Client: The target is an SCP2 domain-containing protein: MEAIAEKIKARIAGSDFSRSVKFDCGADGVVVLDGTSVSTQNAAADCVISLSRDDLEAMVAGELSPTAAFMQGKLKVDGDMSVAMQLSQVL

The starting nanobody, numbered sequentially along its chain, is: EVQLVESGGGLVQPGRSLTLSCAASGSITDLTPMGWYRQAPGKQRELVAAILGSFIDYADSVKGRFTISRDNAKNSIYLQMNSLRPEDTALYYCARGKNYKDGELYWGQGTQVTVSS

Computed backbone of the complex, before any changes:
Amino acid sequence: MEAIAEKIKARIAGSDFSRSVKFDCGADGVVVLDGTSVSTQNAAADCVISLSRDDLEAMVAGELSPTAAFMQGKLKVDGDMSVAMQLSQVL
Amino acid sequence: EVQLVESGGGLVQPGRSLTLSCAASGSITDLTPMGWYRQAPGKQRELVAAILGSFIDYADSVKGRFTISRDNAKNSIYLQMNSLRPEDTALYYCARGKNYKDGELYWGQGTQVTVSS
């Protein structure tokens, strides 16, 4: 999870993202964004995106579109969908 | 309850074009994920194109030939299909996000597209 978190941190660092998002990969761990701060410690967030570790890695690598992932049932969104959309624009 | 009604399917010759339409009975917004799927005889249903706000994705087999678009004022999405091939023959379904926490979608009944000489 730490390698994925570092890639996300690098991609979000220059942005004005101000909300909180949790990528929940179940037993493989989490990546929590609070603005541009990125952690692998579990915490509450405005929006929780549930997906596999492999799908998160593919999304960060640009190999899996978030929109296609949702439509294919590979990810689920709990909370404010507008937050997920804002994040998609900066990653 | 949302209903999705597809239209625009038909029989066309290879190399020709069709435009599919999908009208939703409920309002759609830029936060509503929507897409087109297709299922050919004997094959699994596959995602063809997806749209969420300004984010668009296509299956590799249709990139450069198909274009998805959205008109929120008409509660509709469209699929422009150019340079059609026999392998594009399928029942085409419209899908719309229903419950994002559970990954549920609303589905249309489908419109048949047949590409044959």
């Amino acid at each position: 999870m730490e390698a994925i978190a570092e890639k996300i941190k690098a991609r979000i660092a220059g942005s004005d993202f101000s909300r909180s998002v949790k990528f929940d990969c179940g037993a493989d761990g989490v990546v929590v964004l609070d603005g541009t701060s990125v952690s692998t410690q579990n915490a509450a967030a405005d929006c929780v995106i549930s997906l596999s570790r492999d799908d998160l890695e593919a999304m960060v690598a640009g190999e899996l579109s978030p929109t296609a992932a949702f439509m294919q049932g590979k990810l689920k969104v709990d909370g404010d969908m507008s937050v997920a959309m804002q994040l998609s624009q900066v990653l | 309850e949302v209903q999705l009604v597809e239209s625009g399917g038909g029989l066309v010759q290879p190399g020709r074009s069709l435009t599919l339409s999908c009208a939703a009975s409920g309002s759609i917004t830029d936060l509503t994920p929507m897409g087109w799927y297709r299922q050919a005889p004997g094959k699994q249903r596959e995602l063809v194109a997806a749209i969420l706000g300004s984010f668009i994705d296509y299956a590799d087999s249709v990139k450069g030939r198909f274009t998805i678009s959205r008109d929120n004022a008409k509660n509709s999405i469209y699929l422009q299909m150019n340079s059609l091939r026999p392998e594009d023959t399928a029942l085409y379904y419209c899908a719309r996000g229903k419950n994002y926490k559970d990954g549920e979608l609303y589905w249309g009944q489908g419109t048949q597209v047949t590409v044959s000489s």

Consultant: All the structures and binding effects discussed here are computed predictions, not measurements.

Client: What happens with L52Y and F55I together in the binder's CDR2?

Consultant: Leu52 rests against target Thr67, Met81 and Met85, and Phe55 against target Met85, Ser88 and Gln89. The pair is predicted to be neutral, so the starting design remains the incumbent, the best so far. Tyr52 adds a hydrogen bond to the target's Met81 backbone, while Ile55 keeps only Ser88; gain and loss may cancel.

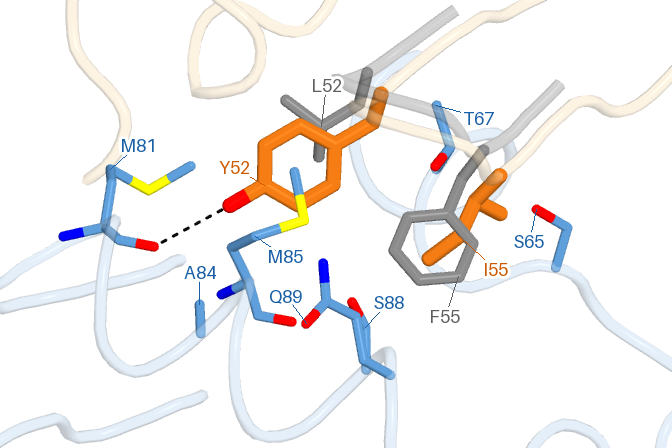
L52Y and F55I near target Thr67, Met81, Met85 and Ser88, with old side chains gray, new ones orange and target residues blue. The close-ups each come from a single predicted structure, whose polar contacts are dashed; some don't hold up in repeat predictions, and the text doesn't count them.

Client: And F55L alone?

Consultant: Replacing the ring that lies along target Met85, Ser88 and Gln89 is predicted to be harmless, but is not kept. Leu55 touches only Met85, suggesting that the other contacts contribute little.

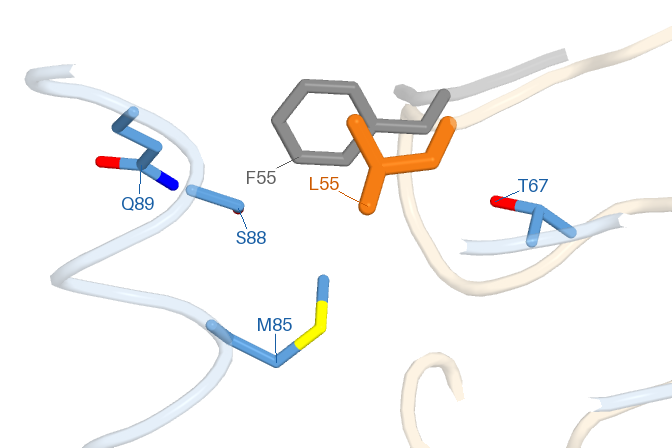
F55L beside target Met85, Ser88 and Gln89.

Client: What about Y100I in CDR3?

Consultant: Tyr100 sits against target Phe70, Val77 and Met81, and its backbone hydrogen-bonds to that of Val77. The change is predicted to be deleterious. No reliable complex emerges; isoleucine probably cannot cover this hydrophobic patch as a broad ring does.

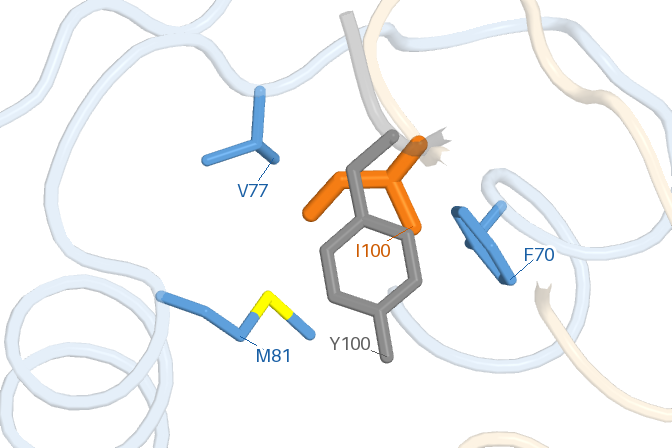
Y100I with target Phe70, Val77 and Met81.

Client: How does G53L in CDR2 fare?

Consultant: Gly53 only grazes target Met85. Leucine is predicted to be harmful here, and the binder's placement becomes uncertain. The loop may need glycine's flexibility or small size.

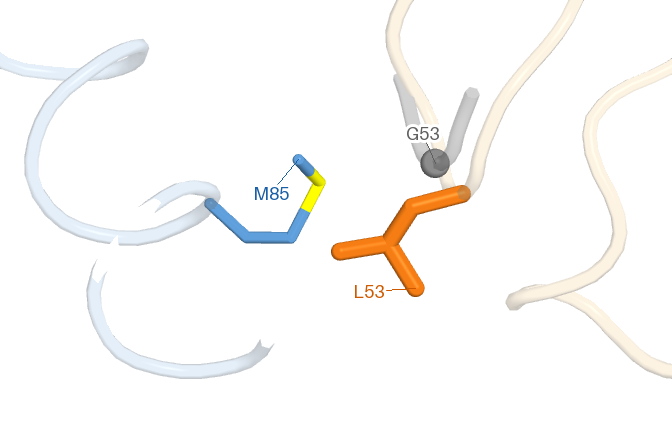
G53L near target Met85.

Client: This round combines I51R and Y100A. What follows?

Consultant: Ile51 in CDR2 hardly reaches target Thr67, whereas Tyr100 covers the target's Phe70, Val77 and Met81. Together the changes are predicted to be deleterious, with no dependable binding geometry. Losing the ring is a plausible cause, but the arginine may contribute.

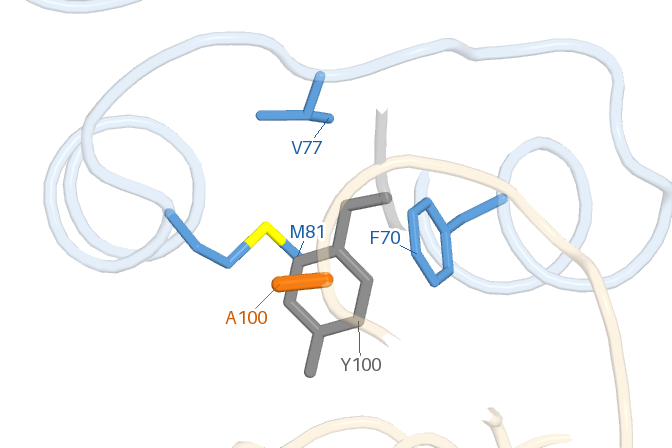
Y100A with target Phe70, Val77 and Met81.

Client: And D102L with G103W, both in CDR3?

Consultant: Both original residues brush target Lys76, and Gly103 also skims target Phe70. This pair is predicted to be harmful. The modelled complex is too uncertain to blame either change.

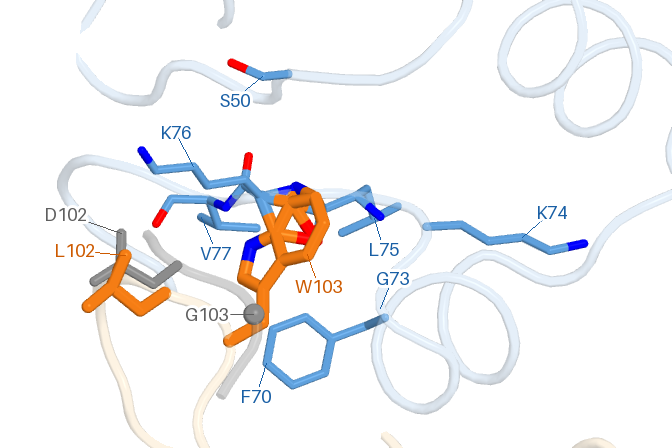
D102L and G103W near target Phe70, Gly73 and Lys76.

Client: What does A50K do in CDR2?

Consultant: Ala50 lightly touches target Thr67 and Met71. Lysine is predicted to be strongly deleterious. No trustworthy arrangement results; a long, charged chain probably finds neither room nor a partner there.

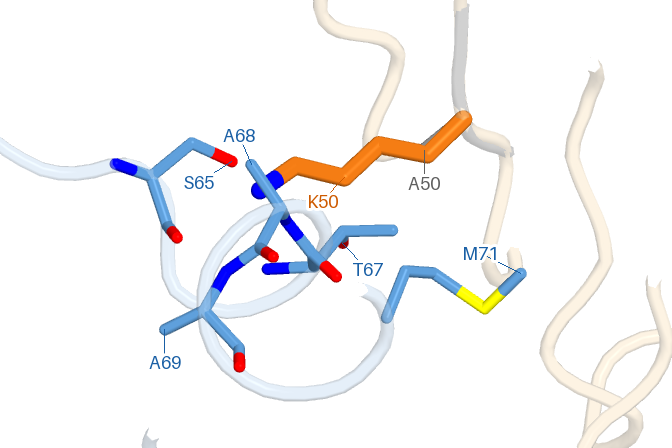
A50K laid onto the incumbent's pose, near target Thr67, Ala68 and Met71.

Client: What about G103W by itself?

Consultant: In place of the glycine skimming target Phe70 and Lys76, tryptophan is predicted to be neutral, and the incumbent stays. Trp103 hydrogen-bonds to the Phe70 backbone and lies against target Phe70, Gln72, Gly73 and Lys76, so extra contacts need not mean improvement. The earlier pair's setback therefore seems to come from D102L, alone or in combination.

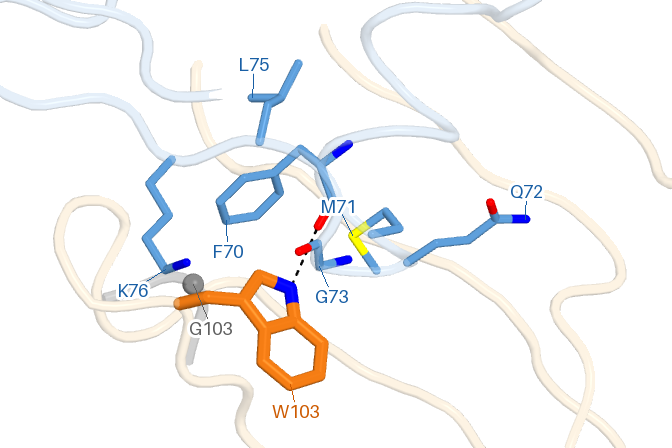
G103W with target Phe70, Gln72, Gly73 and Lys76.

Client: How about L52K with G97R?

Consultant: Leu52 contacts target Thr67, Met81 and Met85; Gly97 in CDR3 scarcely meets target Phe70. The combination is predicted to be very harmful and gives no reliable pose. Burying charge against hydrophobic residues is a likely cost, though neither change is isolated.

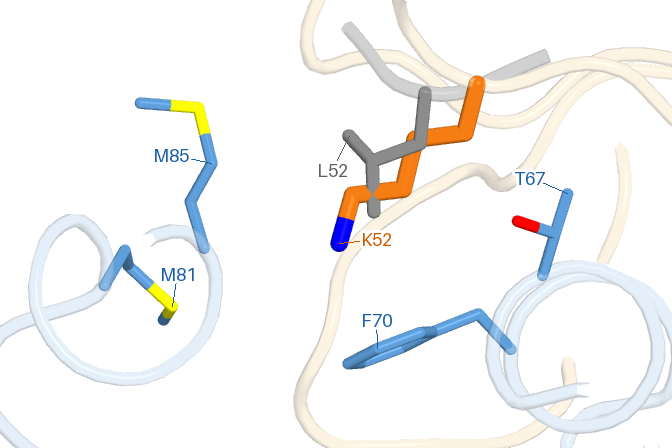
L52K among target Thr67, Phe70, Met81 and Met85.

Client: And F55Y?

Consultant: Phe55 still lies along target Met85, Ser88 and Gln89. Adding a hydroxyl is predicted to be neutral, so it is not adopted. Tyr55 hydrogen-bonds to the backbones of Ser88 and Gln89 but leaves Met85, perhaps an even trade.

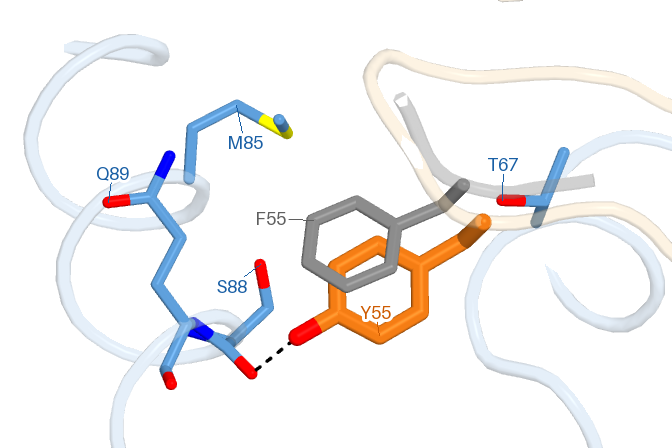
F55Y beside target Met85, Ser88 and Gln89.

Client: What comes of P33A in CDR1?

Consultant: Pro33 leans on target Phe70. Alanine is predicted to be beneficial, and this variant becomes the incumbent. Ala33 touches the same residue, so the contacts do not explain the gain; removing proline's constraint may let the loop settle.

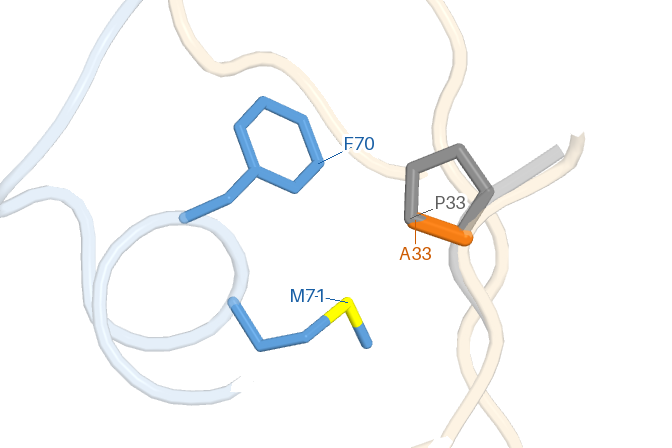
P33A next to target Phe70 and Met71.

Client: On that background, what about L52F with K101S?

Consultant: Leu52 now touches target Thr67 and Met85. Lys101 in CDR3 forms a salt bridge with target Asp78 and a backbone hydrogen bond with target Val77. The pair is predicted to be strongly deleterious, leaving no credible complex. Serine cannot make the salt bridge, which may matter, but the phenylalanine could share the blame.

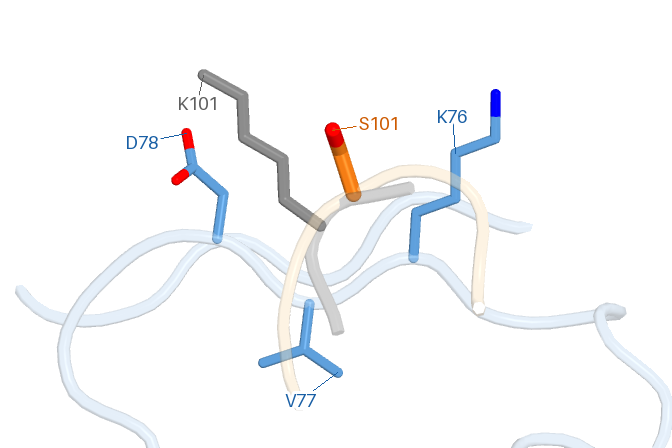
K101S with target Lys76, Val77 and Asp78.

Client: And F55L together with D102S?

Consultant: In this incumbent, Phe55 rests only on target Ser88, and Asp102 grazes target Lys76. The changes are predicted to be helpful, and both are carried forward. Leu55 meets target Met85, while Ser102 stays at the margin. F55L was neutral before P33A, so the gain could reflect the serine, the new background or their combination.

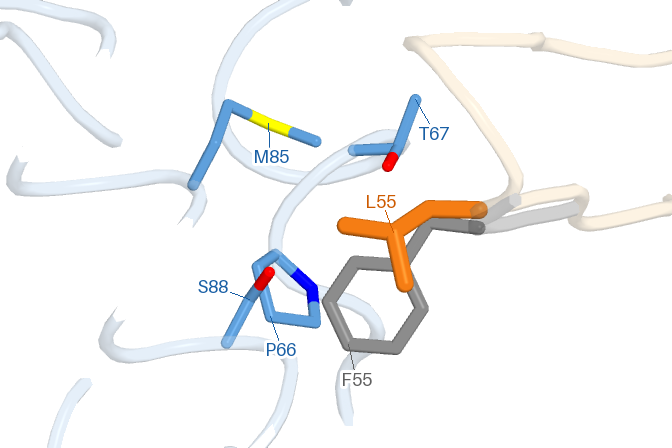
F55L near target Thr67, Met85 and Ser88.

Client: What does G97V do?

Consultant: Gly97 hardly reaches target Phe70. Valine is predicted to be beneficial and joins the incumbent. Val97 presses against that ring, probably filling a hydrophobic gap. Binder Ala50 also gains packing with target Thr67, and binder Tyr100 with target Val77.

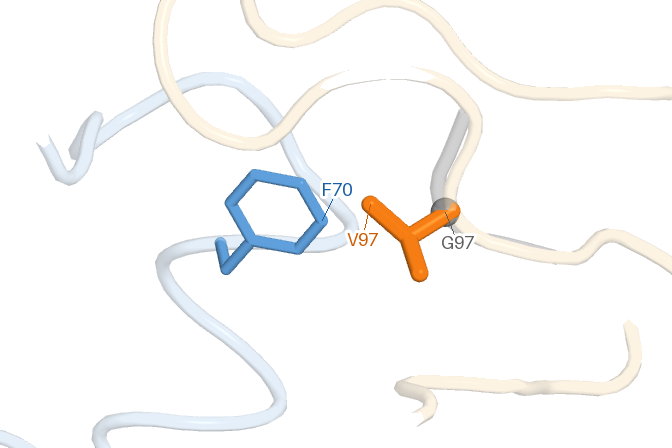
G97V beside target Phe70.

Client: How does L52R fare?

Consultant: Leu52 lies against target Thr67 and Met85. The swap is predicted to be harmful. Arg52 hydrogen-bonds to target Thr67 and Ser88 and touches Met81 and Met85, but binder Leu55 loses its Met85 contact. The new bonds may not repay placing a charge among methionines.

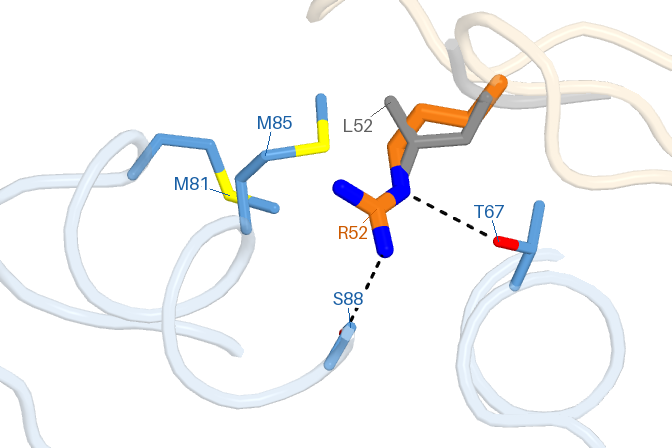
L52R with target Thr67, Met81, Met85 and Ser88.

Client: And K101Y?

Consultant: Lys101 pairs its charge with target Asp78 and its backbone with target Val77. Tyrosine is predicted to be highly deleterious. It keeps the backbone bond and still touches Asp78, which points to the missing salt bridge as the cause.

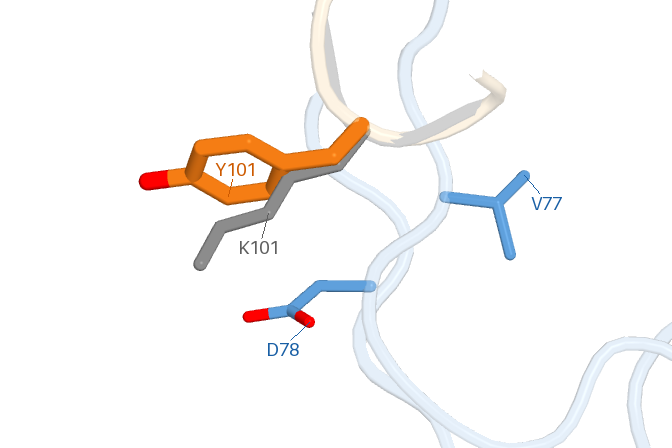
K101Y beside target Val77 and Asp78.

Client: What about L105W in CDR3?

Consultant: Leu105 nestles against target Phe70 and Met71. Enlarging it is predicted to be very harmful. Trp105 keeps both partners, but binder Ala50 shifts from target Thr67 to Met71, and binder Leu52 also loses Thr67. The bulky ring may push the interface out of alignment.

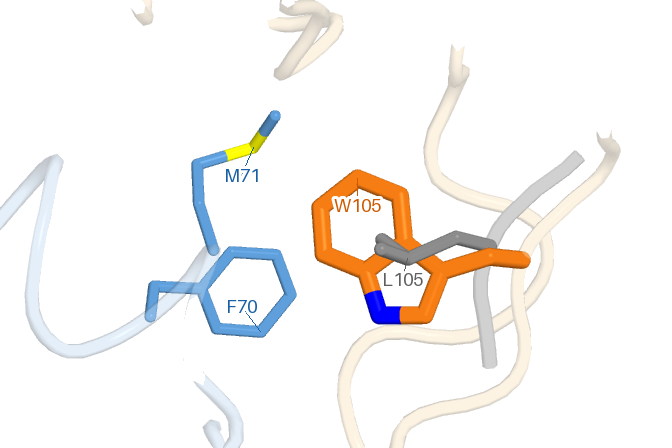
L105W with target Phe70 and Met71.

Client: Which design comes out best overall?

Consultant: The one carrying P33A, F55L, G97V and D102S is predicted to be far better than the start, with a confidently modelled interface: EVQLVESGGGLVQPGRSLTLSCAASGSITDLTAMGWYRQAPGKQRELVAAILGSLIDYADSVKGRFTISRDNAKNSIYLQMNSLRPEDTALYYCARVKNYKSGELYWGQGTQVTVSS

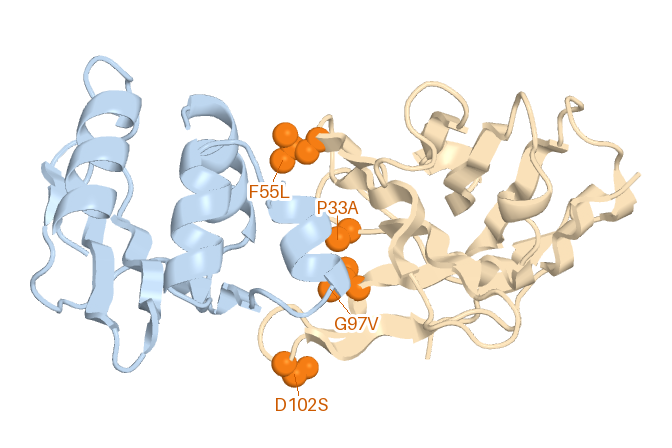
The final complex, with the target pale blue, the binder pale orange and the side chains changed from the start as orange spheres.

Client: What does this target want from a binder?

Consultant: The predictions favor closely fitted hydrophobic cover for target Phe70, Met71, Met81 and Met85. Binder Ala33, Val97, Leu105 and an aromatic Tyr100 surround Phe70, while binder Leu31, Leu52 and Leu55 cover Met85, with position 55 tolerating several side chains. Binder positions 100 and 101 bond to the target's Val77 backbone, and 101 appears to need a positive charge for target Asp78.

Framework Tyr37 and Leu47 contact target Met71, and binder Asp57 meets target Ser65 and Ala68, though these positions, like 31, are untested. The predictions favor keeping binder positions 50 and 53 small, and avoiding positive charge at 52, tryptophan's bulk at 105 and probably leucine at 102.